Student: A phenylalanine sits in a loop just past an acidic helix at this site on a 2Fe-2S ferredoxin from Alphaproteobacteria.

The target sequence is: MAKITFVNRDGSETVVDARDGLSVMEVAIDNDVDIEAACEGSLACATCHMVVDSDWYDKLDPPSDEEEDMLDLAFGLTRTSRLTCQIRVSGAIDGLRVKLPDE

The starting antibody Fv is: VH: QVQLVQSGAEVKKPGASVKVSCKASGYTFTTGLINWVRQATGQGLEWMGWMLMFLGETGYAQKFQGRVTMTRNTSISTAYMELSSLRSEDTAVYYCARREHGKDPDFRRALDVWGQGTTVTVSS VL: QSVLTQPPSVSAAPGQKVTISCSGSSSVVEKNPIYWYQQLPGTAPKLLIYSDSLRPSGIPDRFSGSKSGTSATLGITGLQTGDEADYYCGTVLIINGLVYVFGGGTKLTVL

Predicted complex (target, then binder):
Amino acid sequence: MAKITFVNRDGSETVVDARDGLSVMEVAIDNDVDIEAACEGSLACATCHMVVDSDWYDKLDPPSDEEEDMLDLAFGLTRTSRLTCQIRVSGAIDGLRVKLPDE
Amino acid sequence: QVQLVQSGAEVKKPGASVKVSCKASGYTFTTGLINWVRQATGQGLEWMGWMLMFLGETGYAQKFQGRVTMTRNTSISTAYMELSSLRSEDTAVYYCARREHGKDPDFRRALDVWGQGTTVTVSS
Amino acid sequence: QSVLTQPPSVSAAPGQKVTISCSGSSSVVEKNPIYWYQQLPGTAPKLLIYSDSLRPSGIPDRFSGSKSGTSATLGITGLQTGDEADYYCGTVLIINGLVYVFGGGTKLTVL
Repeated sequence: MAKITFVNRDGSETVVDARDGLSVMEVAIDNDVDIEAACEGSLACATCHMVVDSDWYDKLDPPSDEEEDMLDLAFGLTRTSRLTCQIRVSGAIDGLRVKLPDE
Repeated sequence: QVQLVQSGAEVKKPGASVKVSCKASGYTFTTGLINWVRQATGQGLEWMGWMLMFLGETGYAQKFQGRVTMTRNTSISTAYMELSSLRSEDTAVYYCARREHGKDPDFRRALDVWGQGTTVTVSS
Repeated sequence: QSVLTQPPSVSAAPGQKVTISCSGSSSVVEKNPIYWYQQLPGTAPKLLIYSDSLRPSGIPDRFSGSKSGTSATLGITGLQTGDEADYYCGTVLIINGLVYVFGGGTKLTVL
């Protein structure tokens, strides 16, 4: 279980108690957070891109080389950007905050 | 040391195709993007497209859409650019270039390693 | 009608300073990182500056980059005859995928 905060483009927050084993992308979709997720987590697109809060970025497992490569194609890329399909819910991420990229 | 070594010069007639190779060494070939950029004599740099190496996905410049094909052979760490229906205006030096993998996204998008270039001459 | 506009040439004497401009629209220059490449005669381009003002390892600090509004500038101090080259600014745009753009280039002559 982990509490995840999604910061929407208008600045409002969607706070979810998420079960282990889901990806952060899947939690976002299940709770109507406005992401495209075009490749449904297959790492064939960058549309599950979110900006990770700077206090949390270094606490996550580092991205794979493939995730970094796909992120380079993302609009609104930041130094703390991740593909949320690559982040699994666990107690280690309890309190995670992510923001939808501007657009 | 990351290095890109390209195939030798080509002379082609109009209407033919050319396939330029770019052999990579010093890094894991299936990481990053390889870009192709050309330069006609006395002219500037012109971006042709990129390939995302782990998936083989491509993004081509609009000008070359339909004439350019980028491929790779991962077993020999080699990328290819093929340009078809050649015209005299396609006479240029063709470069492969890549970004280095790293934490800074702005640096990752820079073209920091370049091949030596391949001169393609199209003449009748 | 380059997306990025550079003067076609500049010149200066050895030891002097020269600047090379790169301009475009707000959506191109102001909103995106600007890169600078040096191309010595007969060679491939070489990255000099990334992210407007940062130098990769091995680039001496007499090469500098800056950006103000819709104009980016490459500065070269202590000019040497070996700096005689073509200089290109460039950027990356996100338009349904990555699109790389380059300025038309500036020929630097050291007199």

How should I read the substitutions?

Tutor: As predictions, since structures and outcomes alike come from computation rather than experiment. Numbering runs sequentially along each chain. Binder residues carry VH or VL, and the rest belong to the target.

Student: VH Leu52 rests against Asp69, while VH His101 contacts Asp65 and hydrogen-bonds to Glu68 and Asp69. What do VH L52Q and H101Y do?

Tutor: They are predicted to weaken binding, so the starting design remains the current lead. No reliable pose emerges to explain why.

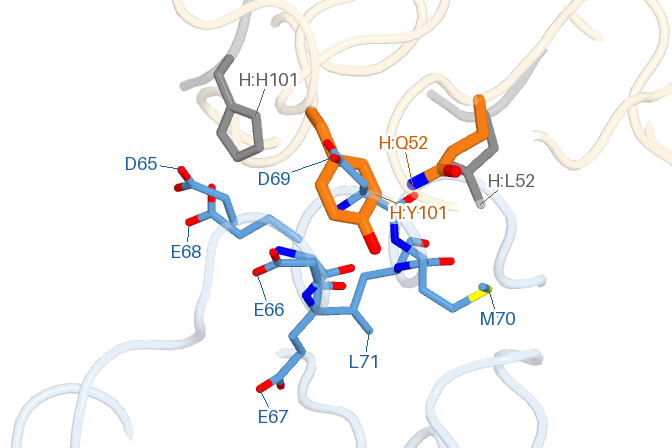
VH L52Q and H101Y are overlaid on the starting pose near Asp65, Glu68 and Asp69, with old side chains gray, new ones orange and target residues blue. Throughout, dashed lines are the polar contacts of just the one model drawn; the description keeps to bonds found in a majority of the models.

Student: What about VH G102R with VL L54F and I94M? VH Gly102 grazes Glu68, VL Leu54 has no stable contact, and VL Ile94 lies against Phe75.

Tutor: This variant is a far better predicted binder and becomes the current lead. VL Met94 still meets Phe75, while the other new residues make no lasting contact. VH Leu52 gains Met70, and VH Arg108 reaches Leu77 and the Thr78 backbone. Flexible methionine may fit the aromatic ring better, but its share cannot be separated out.

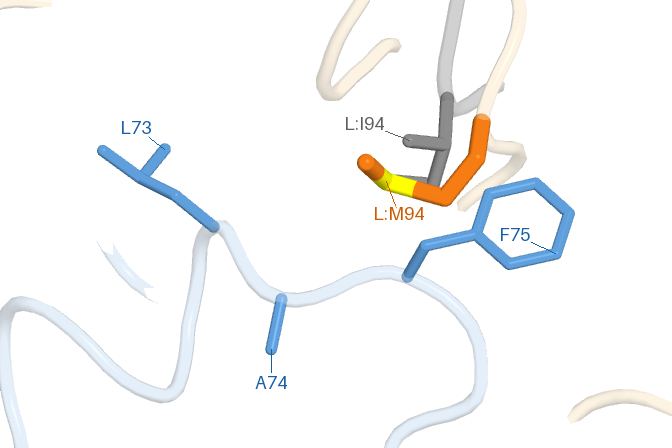
VL I94M is shown with Leu73, Ala74 and Phe75.

Student: VH Lys103 forms a salt bridge with Asp65, VH Arg109 hydrogen-bonds to the Asp72 and Ala74 backbone, and VL Met94 touches Phe75. How do VH K103Q and R109E fare with VL M94R?

Tutor: They are predicted to impair binding severely. Both new VH residues only skim the target, and VL Arg94 takes over the backbone bonds. Removing two positive charges and adding a negative one near an acidic helix probably outweighs that compensation.

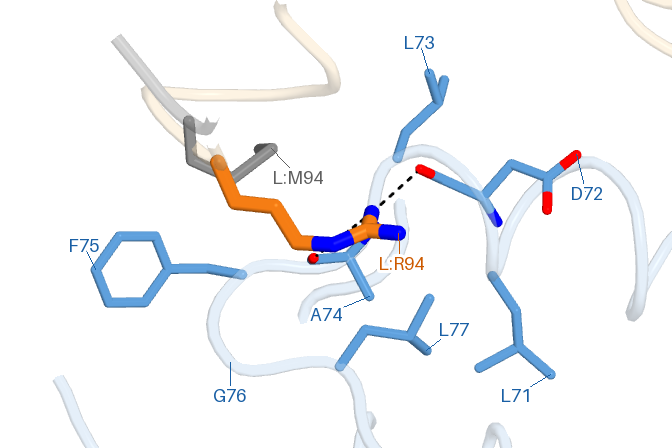
VL M94R appears beside Asp72, Ala74, Phe75 and Leu77.

Student: Suppose VH K103R replaces that partner of Asp65, alongside VL P56H at a position without steady contact?

Tutor: The pair is predicted to be neutral, and the current lead stays. VH Arg103 leans on Pro62 instead, while VH Arg99 gains a salt bridge to Asp69, perhaps an even trade.

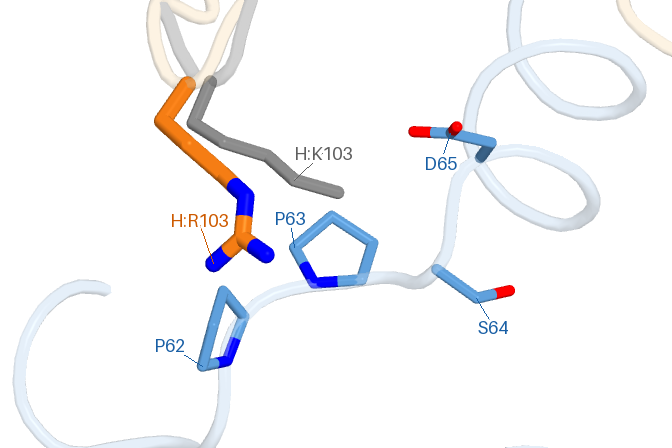
VH K103R is drawn with Pro62 through Asp65.

Student: And VH D106Q, R108M and R109W? VH Asp106 pairs with Arg79. VH Arg108 bonds to Tyr57, Glu68 and the Thr78 and Arg79 backbone, and VH Arg109 holds Asp72 and Ala74.

Tutor: That is a much poorer predicted binder, with no dependable pose. Losing so many polar links from CDR-H3 at once is a plausible cause.

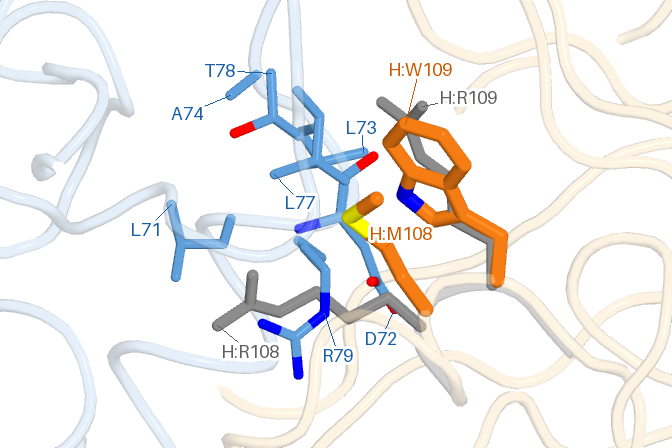
VH R108M and R109W are overlaid on the earlier pose near Asp72, Leu77 and Arg79.

Student: VH Leu52 contacts Asp69 and Met70, and VL Met94 contacts Phe75. What follows from VH L52N with VL M94V?

Tutor: These are predicted to weaken binding greatly. The complex cannot be placed with confidence, so lost nonpolar packing at either position is only a guess.

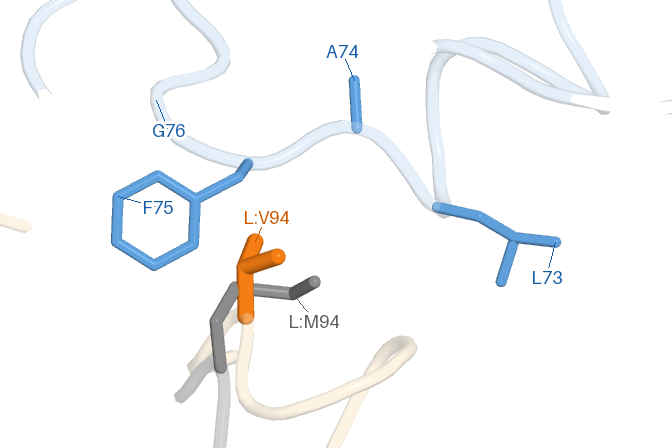
VL M94V is overlaid on the earlier pose beside Leu73 and Phe75.

Student: How about VH L33N and F54D? Both old residues touch Asp69, and the phenylalanine also touches Glu66.

Tutor: The combination is predicted to be strongly deleterious. The pose shifts, and although VH Asn33 hydrogen-bonds to Asp69 and Asp72, VH Gly32 loses its backbone bond to Asp69. VH Asp54 lands close to Asp65 and Glu66, where like charges probably repel.

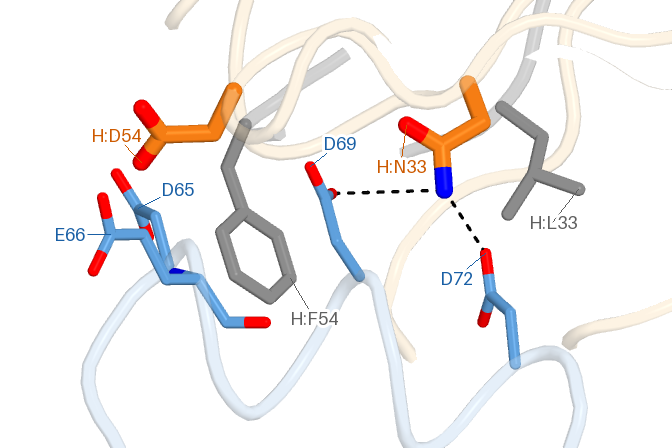
VH L33N and F54D appear with Asp65, Glu66, Asp69 and Asp72, the old binder overlaid on the new pose.

Student: VH Trp50 lies on Leu73, and VH Arg108 links Tyr57, Glu68 and the loop around Thr78. What happens with VH W50D and R108Y?

Tutor: Together they are predicted to impair binding sharply, and no trustworthy pose remains. Aspartate is presumably a poor partner for leucine, and tyrosine lacks arginine's charge and multiple hydrogen-bond donors.

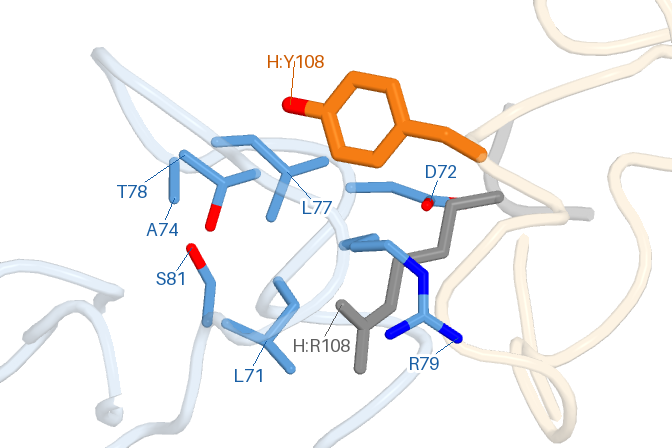
VH R108Y is overlaid on the earlier pose near Leu77, Thr78 and Arg79.

Student: Take VH R99N and R109H. The first arginine pairs with Glu68, and the second holds the Asp72 and Ala74 backbone.

Tutor: The result is a poorer predicted binder. VH Asn99 only brushes Asp72, and VH His109 keeps the Asp72 bond but not the one to Ala74. VH Arg108 also leaves Tyr57 and the loop backbone for Asp72. The shorter side chains seem unable to sustain the network.

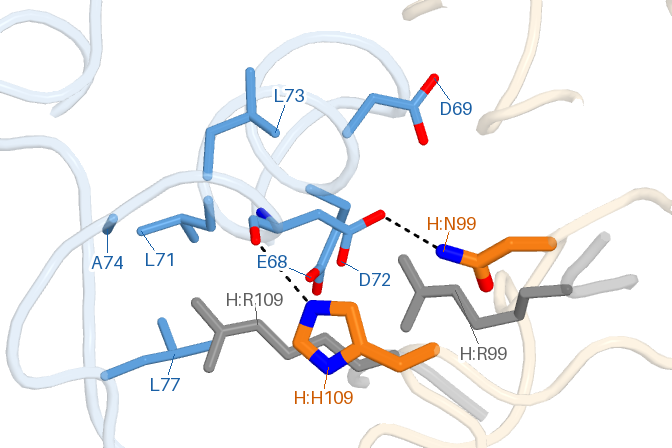
VH R99N and R109H are shown with Glu68, Asp72 and Ala74.

Student: What if VH R109N changes that same backbone partner, while VH T31N replaces a threonine resting on Asp65?

Tutor: This is a far poorer predicted binder, and its pose is uncertain. Asparagine may lack the reach of VH Arg109, though either substitution could contribute.

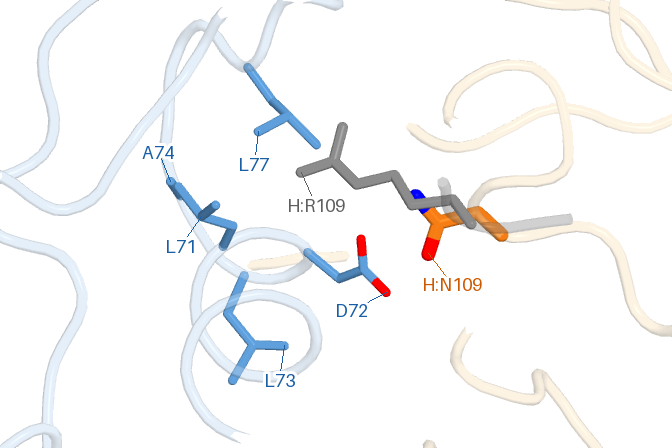
VH R109N is drawn with Asp72, Ala74 and Leu77.

Student: Neither VL Asn96 nor VL Val99 touches the target consistently. What do VL N96R and V99Y do?

Tutor: They are predicted to improve binding, and both enter the current lead. Neither makes a steady contact. Elsewhere, Asp69 gains polar bonds from VH Arg99 and VH His101 but loses some packing. Added positive charge may suit this acidic target, but the contacts offer no direct explanation.

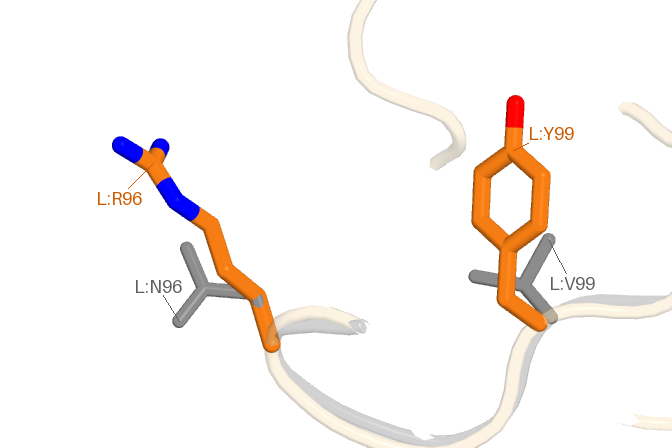
VL N96R and V99Y are shown with no target residue near enough to draw.

Student: VH Phe29 and VL Val92 also lack steady contacts. What about VH F29S and VL V92A?

Tutor: This pair is predicted to be beneficial and joins the current lead. Neither new residue engages the target, but VH Thr31 now meets Asp65 and Glu66, while VH Arg99 loses Asp69. Smaller side chains might let the loops settle differently.

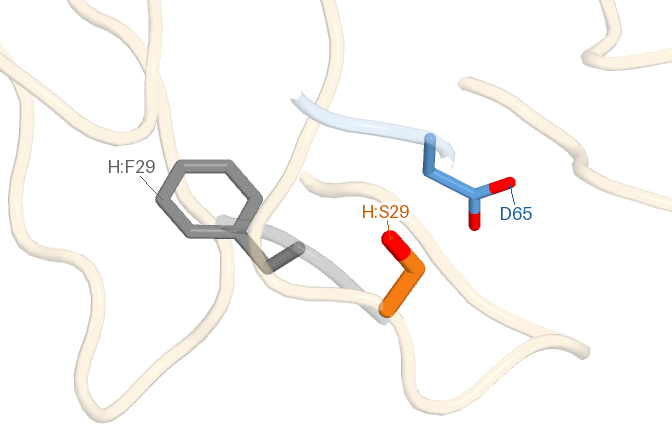
VH F29S appears with Asp65, the old binder overlaid on the new pose.

Student: And VH Y27R with S29A, again at positions without lasting contact?

Tutor: Predicted binding is essentially unchanged, so neither is kept. VH Arg27 forms a salt bridge with Asp65 and VH Arg99 regains Asp69, so extra charge pairs apparently do not guarantee a gain.

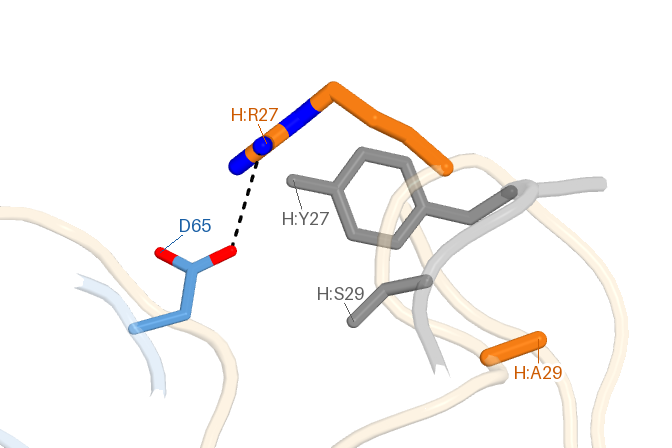
VH Y27R and S29A are shown with Asp65.

Student: VH Thr31 touches Asp65 and Glu66, and VH Trp50 covers Leu73. How do VH T31Y and W50F compare?

Tutor: They are predicted to be neutral, leaving the current lead in place. VH Tyr31 hydrogen-bonds to Glu66, and VH Phe50 still covers Leu73, suggesting that a smaller aromatic ring suffices.

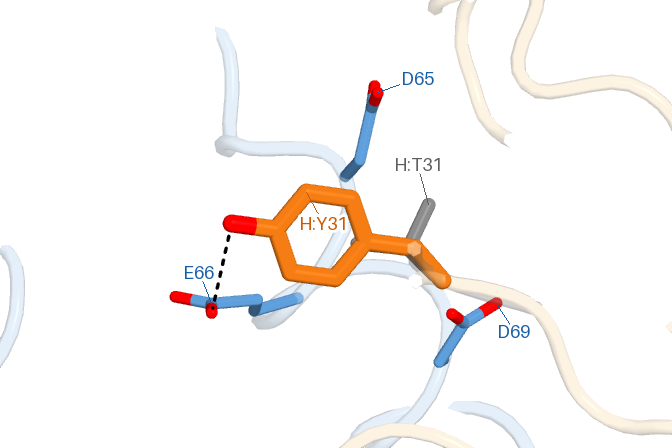
VH T31Y is drawn with Asp65, Glu66 and Asp69.

Student: Consider VH L52N, L55I and R109E. The leucines contact Asp69 and Ala44 respectively, and the arginine contacts Asp72, Ala74 and Leu77.

Tutor: These are predicted to be highly deleterious, with no convincing pose. A glutamate side chain cannot donate hydrogen bonds to backbone carbonyls, which may be part of the reason.

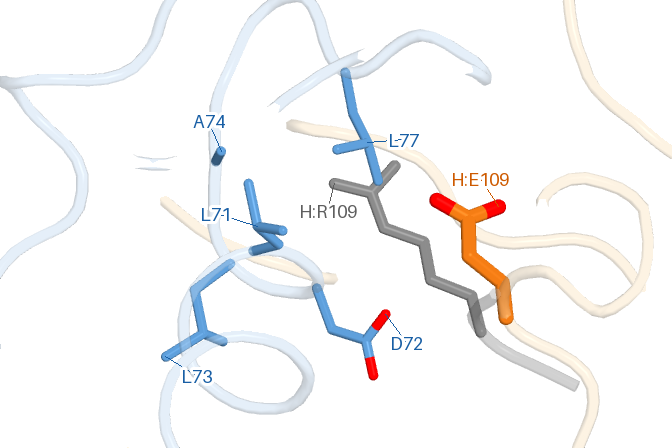
VH R109E is overlaid on the earlier pose near Asp72, Ala74 and Leu77.

Student: What of VH T31I and H101D with VL R96G? The threonine meets Asp65 and Glu66, the histidine bonds to Asp69 and the Asp65 backbone, and the arginine grazes Phe75.

Tutor: It is a comparable predicted binder and is not adopted. None of the new residues holds a contact, but VH Arg102 reaches Asp65 and VH Leu52 regains Met70, which may compensate.

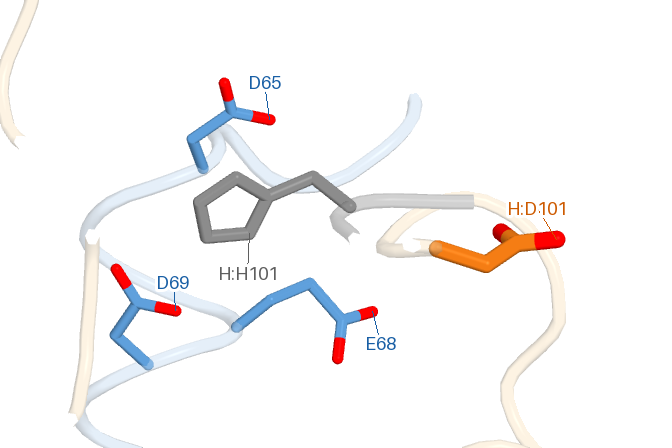
VH H101D appears with Asp65, Glu68 and Asp69.

Student: Which design comes out best overall?

Tutor: The one carrying VH F29S and G102R with VL L54F, V92A, I94M, N96R and V99Y. It is a far better predicted binder than the start, with a confidently modelled interface.

Its sequence is: VH: QVQLVQSGAEVKKPGASVKVSCKASGYTSTTGLINWVRQATGQGLEWMGWMLMFLGETGYAQKFQGRVTMTRNTSISTAYMELSSLRSEDTAVYYCARREHRKDPDFRRALDVWGQGTTVTVSS VL: QSVLTQPPSVSAAPGQKVTISCSGSSSVVEKNPIYWYQQLPGTAPKLLIYSDSFRPSGIPDRFSGSKSGTSATLGITGLQTGDEADYYCGTALMIRGLYYVFGGGTKLTVL

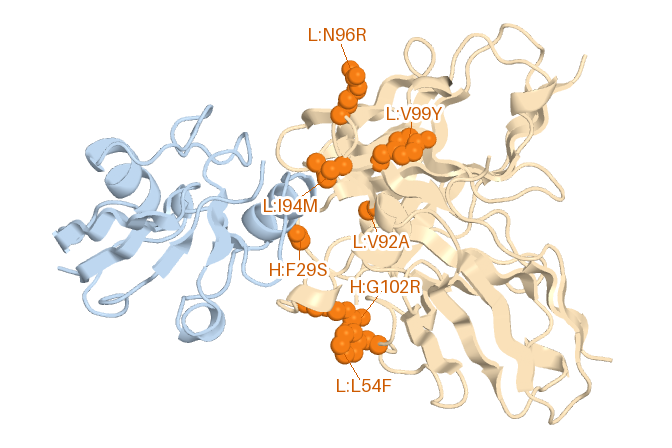
The final complex shows the target in pale blue and the binder in pale orange, with side chains that differ from the start as orange spheres.

Student: So what does this target want from a binder?

Tutor: The predictions favor long, positively charged hydrogen-bond donors in CDR-H3: VH Arg99 at Glu68 and Asp72, VH Arg108 at Tyr57 and the Thr78 and Ser81 backbone, and VH Arg109 at the Asp72 and Ala74 backbone. VH Asp106 supplies the opposite charge for Arg79.

They also favor nonpolar packing alongside, with an aromatic VH residue 50 on Leu73, VH Leu52 on Asp69, VH Phe54 on Leu43 and Glu66, and VL Met94 on Leu73 and Phe75. VH positions 31, 101 and 103 appear more tolerant, and residues outside the contact surface can help.

They disfavor replacing those three arginines, making VH position 52 polar, or putting acidic side chains at VH positions 50, 54 or 109. Every variant combines substitutions, so each of these preferences remains an inference.